The target was Ribonuclease HI.

Target sequence: MIEVYTDGASAGNPGPSGAGIFIKNNGEVERYSIPLGMMENHEAEYHALIKALEICIEKKYRTVSFRTDSQLINRAVEKEFVKNKRYSPLLDKALELTRQLDLFFIKWIPSSENKSADDLARRAIRMNEGKNHEKNNHI

Starting minibinder sequence: NEELREELAEAFALAARDEAGDPEKEERYLSLFRKAVENIDNKGSLKSLFKNIKRVFRRDGLDEGLERVEEVEAEGPENAIERLIEAMEEFRRQ

Co-folded model of the target and the binder:
């Protein structure tokens, strides 16, 4: 199983937001900090989940186990339902992406166990000035 | 229980192989179902097990096995692992 840790963070509600994604793949780690622009923190959590699923699909990671410190995200994905219709399109997108995988698990973890993803998300908040996620190319 | 997990994975793999009519798929199914049942003991939920098992059956068009899994799920969580093993073994005998 490839382990995927996600966190969405916002500096304000709404505020500059970022996704942090930490992947453990057979003893190797991958780190992503993705700026999300202006949104509320709960939206950022959904976008972090979606971005992580997109990375898994692109990299052909087909058997994955996700970790979130958001009870609301965990419950919504487990139940495949969210009461607040504002988030239905985001949940539907996430569920659509999970159907492209061979195995998908998600579980809740305490924030103290999600520090790597949290640090990446906070870094991503600062990247919003550049309008893009982190690039390898220099300027 | 590690022995019960392996028994479950084998029961699913053989049932899926038999319905698919393809002996060459046994290793692939066994690999997938071992991963699915292993994750339950790693703080996965029984609900997640049912979702993933149904995903494998549904993707490969294994509608008869899928219906049996859904019947076990509908009966509730009590002794679900043992009931799944028995259901898959019974399915193969038919």
């Amino acid at each position: 199983m490839i382990e995927v840790y996600t966190d969405g963070a916002s500096a304000g509600n709404p505020g500059p937001s970022g996704a942090g994604i930490f992947i453990k793949n057979n003893g190797e780690v991958e780190r992503y900090s993705i700026p999300l622009g202006m949104m509320e923190n709960h939206e950022a959590e959904y976008h972090a989940l979606i971005k992580a699923l997109e990375i898994c699909i692109e990299k052909k990671y087909r058997t994955v186990s996700f970790r979130t410190d958001s009870q609301l995200i965990n419950r919504a994905v487990e139940k495949e339902f969210v009461k607040n219709k504002r988030y239905s399109p985001l949940l539907d997108k996430a569920l659509e992406l999970t159907r492209q995988l061979d195995l998908f698990f998600i579980k809740w973890i305490p924030s103290s166990e999600n520090k790597s993803a949290d640090d990446l998300a906070r870094r991503a908040i600062r990247m919003n000035e550049g309008k893009n996620h982190e690039k390898n190319n220099h300027i | 229980n590690e022995e019960l997990r392996e028994e479950l994975a084998e029961a699913f793999a053989l049932a899926a192989r038999d319905e698919a009519g393809d002996p060459e798929k046994e290793e692939r199914y066994l690999s997938l179902f071992r991963k699915a049942v292993e994750n339950i003991d790693n703080k996965g939920s029984l609900k997640s097990l049912f979702k993933n098992i149904k995903r494998v059956f549904r993707r490969d068009g294994l509608d008869e096995g899928l219906e049996r899994v859904e019947e076990v799920e509908a009966e509730g969580p009590e002794n679900a692992i043992e009931r799944l093993i028995e259901a898959m073994e019974e399915f193969r005998r038919q």

All structures and effects described here are computed predictions, plausible but not confirmed by experiment.

## Trial 1: L32Y/A36L

Binder residues L32 and A36, in helix 2, both rested against target L103. Replacing them together was predicted to diminish binding sharply, so the starting design remained the parent sequence. The variant could not be placed reliably on the target. Larger side chains may have crowded L103, though neither replacement was tested alone.

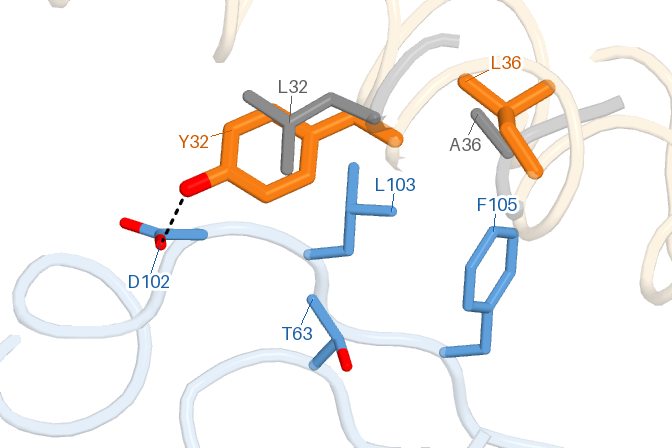
L32Y/A36L near target T63, D102, L103 and F105, with old side chains in gray, new ones in orange and target residues in blue. Throughout, dashed lines are the polar contacts of just the one model drawn; a bond that most other predictions lack is treated as absent in the text.

## Trial 2: N39L

N39, further along binder helix 2, lay against target F105. Leucine was predicted to diminish binding and was not kept. It still touched F105 and also reached target M1, which suggests that extra nonpolar contact did not make up for losing a polar group.

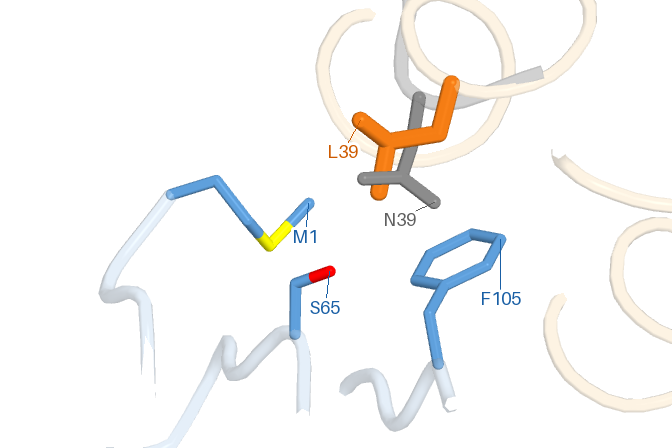
N39L beside target M1, S65 and F105.

## Trial 3: L32R/A36L

The binder's L32 and A36, both touching target L103, became arginine and leucine. This pair was also predicted to diminish binding greatly and was dropped. No dependable bound arrangement emerged. A36L, shared with trial 1, was a plausible cause, but so was the loss of leucine at position 32.

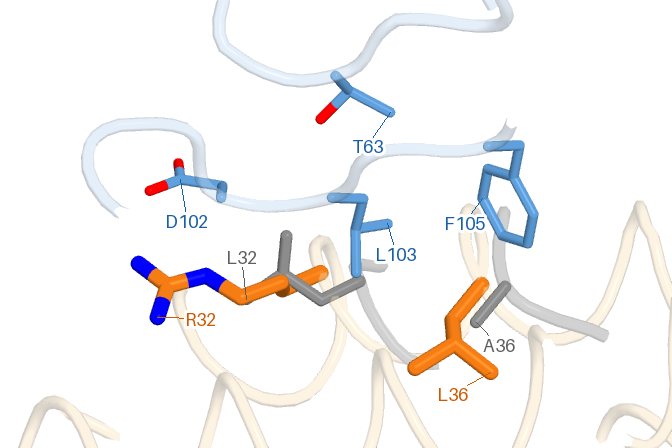
L32R/A36L with target T63, D102, L103 and F105.

## Trial 4: N42R

Binder N42, in helix 2, had no stable contact with the target. Arginine left predicted binding essentially unchanged, and the parent sequence stood. The new side chain found no lasting partner either, which probably explains the tolerance, although binder R59 gained a hydrogen bond to the backbone of target Q100.

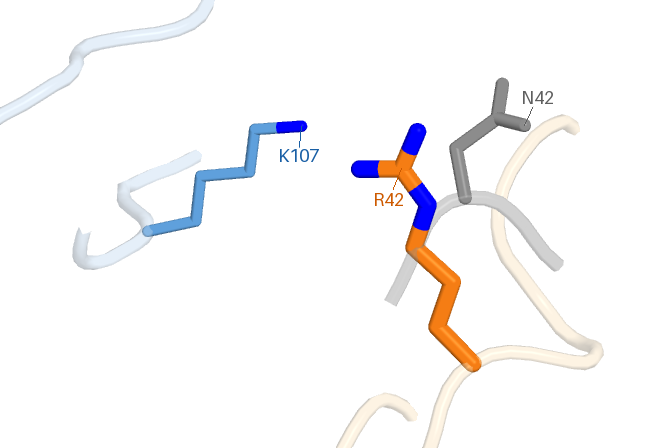
N42R near target K107, with the old binder superimposed on the new pose.

## Trial 5: R59H

In binder helix 3, R59 formed a salt bridge with target D102 while lying near the like-charged target R62. Histidine was predicted to diminish binding severely and was discarded. The variant's position on the target was uncertain. Shorter and mostly uncharged, histidine probably could not maintain the salt bridge.

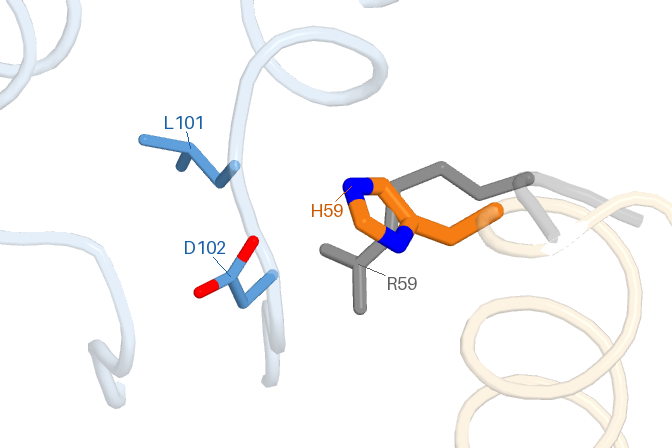
R59H near target L101 and D102, with the variant superimposed on the earlier design's pose.

## Trial 6: N39E

Glutamate replaced binder N39, the neighbor of target F105. It was predicted to boost binding and entered the parent sequence. E39 stayed against F105 and hydrogen-bonded to target S65. Elsewhere, binder K35 reached target M1, and the backbone of binder N42 bonded to target K107. Glutamate seemed to suit this mixed surface, offering methylene groups to the aromatic ring and a carboxylate to the hydroxyl.

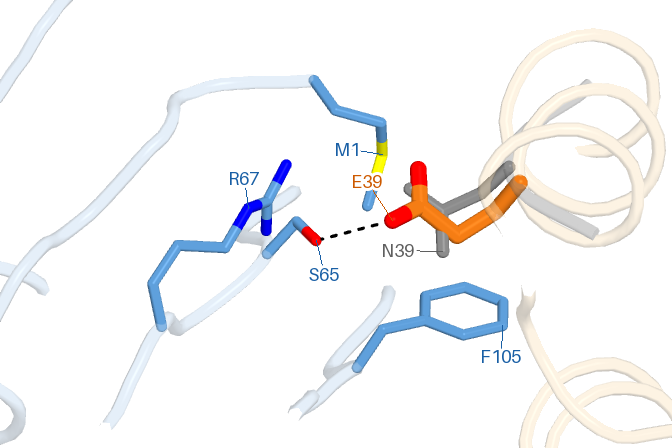
N39E among target M1, S65, R67 and F105.

## Trial 7: K43I

K43, in binder helix 2, lacked a consistent target partner. Isoleucine here was predicted to boost binding, and it was carried forward with N39E. I43 nestled against target F105 and K107, while binder E39 gained contact with target M1 and binder K51 bonded to the backbone of target V77. The branched hydrocarbon likely extended the nonpolar cover over F105.

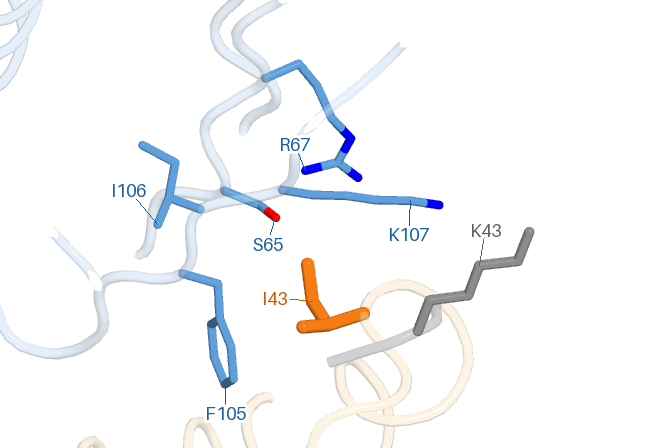
K43I with target S65, R67, F105, I106 and K107.

## Trial 8: N52S/R55L

In binder helix 3, N52 touched target L103 and F105 and hydrogen-bonded to the backbone of target F104, while binder R55 bonded to the backbone of target T98. The double replacement was predicted to diminish binding greatly and was set aside. S52 kept the F104 bond and F105 contact but lost L103, L55 traded the T98 bond for contact with target R99, and binder S45 bonded to target E78. Poorer coverage of L103 may have mattered, but the replacements' effects could not be separated.

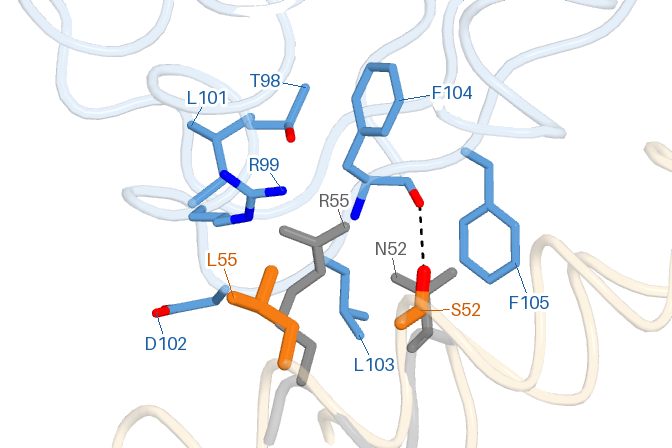
N52S/R55L facing target T98, R99, L103, F104 and F105.

## Trial 9: R55N

Binder R55, with its bond to the target T98 backbone, was next replaced alone. Predicted binding held about level with asparagine, so the parent sequence kept arginine. N55 bonded to the backbone of target L101 instead, suggesting that neither the positive charge nor the T98 bond was essential.

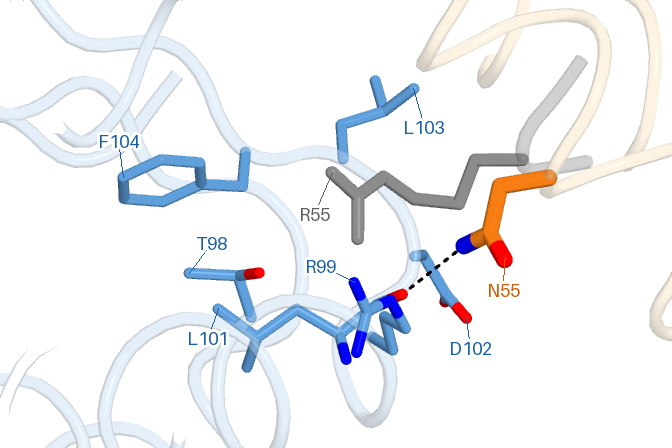
R55N near target T98, R99, L101 and D102.

## Trial 10: K47A/R55I

K47, in binder helix 3, only grazed target E78 and K79, and binder R55 bonded to the target T98 backbone. Together the replacements were predicted to diminish binding, and neither was retained. A47 had no persistent contact, and I55 just brushed target D102. A branched nonpolar group may fit poorly beside polar backbone atoms, though removing the lysine near E78 could also have contributed.

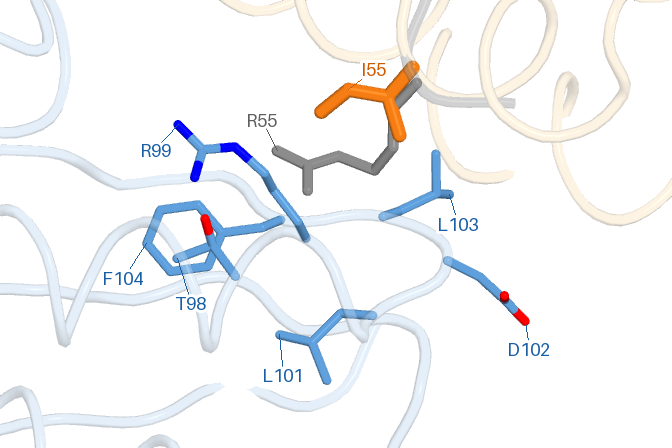
R55I near target T98, R99, L101 and D102.

## Trial 11: N42P

In the parent sequence, the backbone of binder N42 hydrogen-bonded to target K107. Proline was predicted to diminish binding steeply and was not adopted. P42 held no stable contact, binder I43 lost target F105 and K107, and binder E39 switched a salt bridge from target R67 to K107. Lacking a backbone amide hydrogen, proline probably distorted helix 2 and displaced its neighbors.

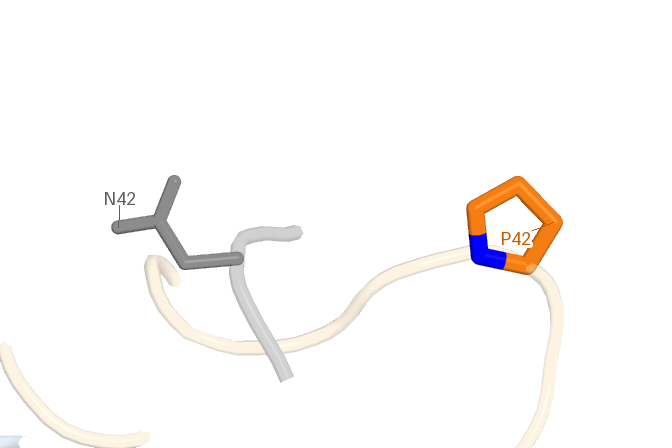
N42P, with the old binder superimposed on the new pose and no target residue near enough to draw.

## Trial 12: I40A/N42R

I40, in binder helix 2, made no regular target contact, while binder N42 had its backbone bond to target K107. This pair was predicted to boost binding, and both joined the parent sequence. A40 settled against target F105, whereas R42 had no lasting partner. A small residue at 40 may have let the helix fit more snugly over the ring. The neutral result for N42R in trial 4 pointed toward I40A, although that comparison used an earlier parent sequence.

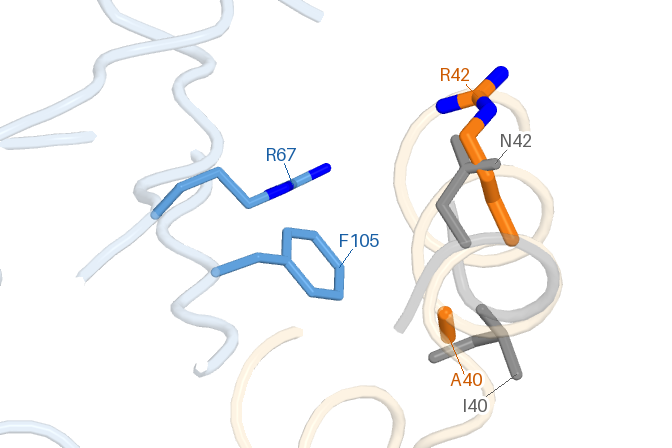
I40A/N42R with target R67 and F105.

## Trial 13: E39F

Binder E39 now touched target M1, S65 and F105, with a hydrogen bond to S65 and a salt bridge to target R67. Phenylalanine was predicted to diminish binding heavily, so glutamate stayed. F39 preserved the packing but made neither polar interaction, a likely reason for the decline. Binder I43 also lost target K107, binder K35 shifted from target T63 to L103, and binder K51 leaned on target E80.

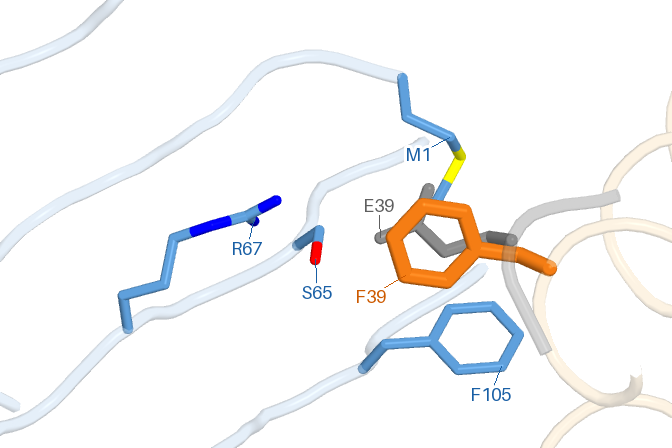
E39F among target M1, S65, R67 and F105.

## Trial 14: N52W/R59K

Binder N52 contacted target L103, F105 and the F104 backbone, while binder R59 paired with target D102 and bonded to the target L101 backbone. Replacing both was predicted to diminish binding sharply, and the parent sequence stood. W52 kept the packing without the backbone bond, and K59 had no steady partner. Binder R55 left target T98 for a salt bridge with target E80, near the like charge of target R99. Lost polar anchoring at either replaced position could explain the result.

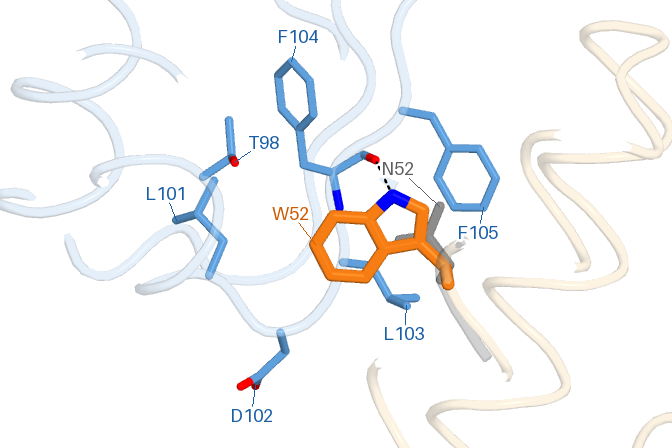
N52W beside target L103, F104 and F105.

## Trial 15: K47R/R55A

Binder K47 lightly touched target E78 and K79, and binder R55 bonded to the target T98 backbone. The replacements made little difference to predicted binding and were not carried forward. R47 lay against E78, A55 had no stable contact, and binder K51 gained packing with target E80. As in trial 9, R55 appeared dispensable, although the new contacts might have offset its loss.

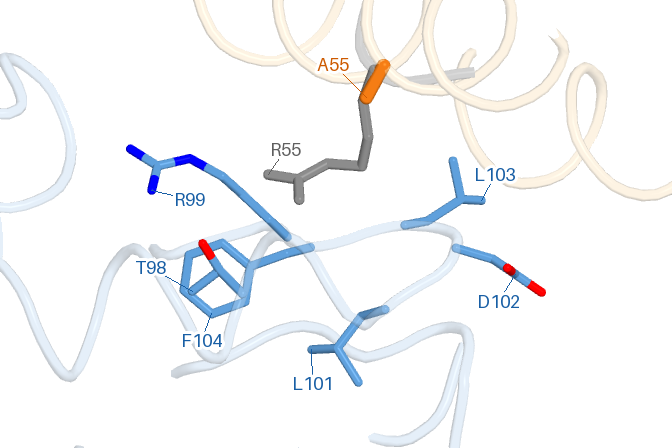
R55A near target T98, R99, L101 and D102.

## Trial 16: K35R

K35, in binder helix 2, rested on target M1 and T63. With arginine, binding was expected to stay about the same, so lysine remained. R35 kept M1 and hydrogen-bonded to T63, apparently an even exchange between two long, positively charged side chains.

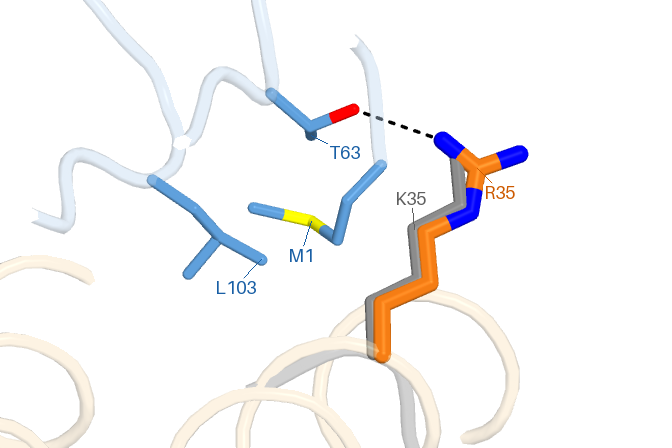
K35R with target M1, T63 and L103.

## Trial 17: A36Y

The methyl group of binder A36 sat against target L103. Tyrosine was predicted to diminish binding greatly and was rejected. Y36 still touched L103, but binder K35 lost target M1. The ring was probably too bulky for this close approach, consistent with both trials containing A36L.

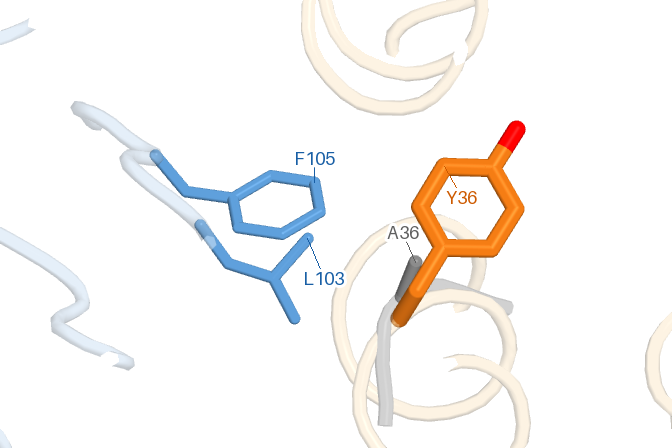
A36Y beside target L103 and F105.

## The resulting design

The best design came from trial 12. It carried N39E/I40A/N42R/K43I, a combination predicted to boost binding greatly over the start, and its interface was modelled with confidence.

Final sequence: NEELREELAEAFALAARDEAGDPEKEERYLSLFRKAVEEADRIGSLKSLFKNIKRVFRRDGLDEGLERVEEVEAEGPENAIERLIEAMEEFRRQ

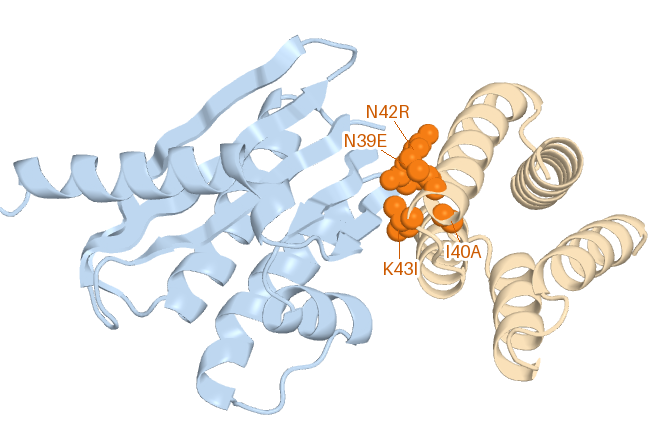
The whole final complex, with the target in pale blue, the binder in pale orange and side chains that differ from the start as orange spheres.

The predictions favored a binder that closely covered the target strand bearing L103 and F105. On binder helix 2, that meant leucine at 32 and alanine at 36 over L103, with alanine at 40 and nonpolar isoleucine at 43 against F105. Binder position 39 did best with glutamate, which touched the ring while pairing with target S65 and R67.

On binder helix 3, the favored design kept N52 for its bond to the target F104 backbone, although 52 was never varied alone, and R59 for its salt bridge to target D102. Binder R28, S48 and K51 contacted target D102, F105 and E80 respectively, but were untested. There was more freedom at binder positions 35 and 42, which accepted arginine, and at 55, which accepted asparagine or, alongside K47R, alanine.

In the binder, the predictions argued against bulk at 36, nonpolar side chains at 39, proline at 42 and histidine at 59. On the weaker evidence of paired replacements, they also disfavored tyrosine or arginine at 32, serine or tryptophan at 52, branched nonpolar residues at 55 and lysine at 59.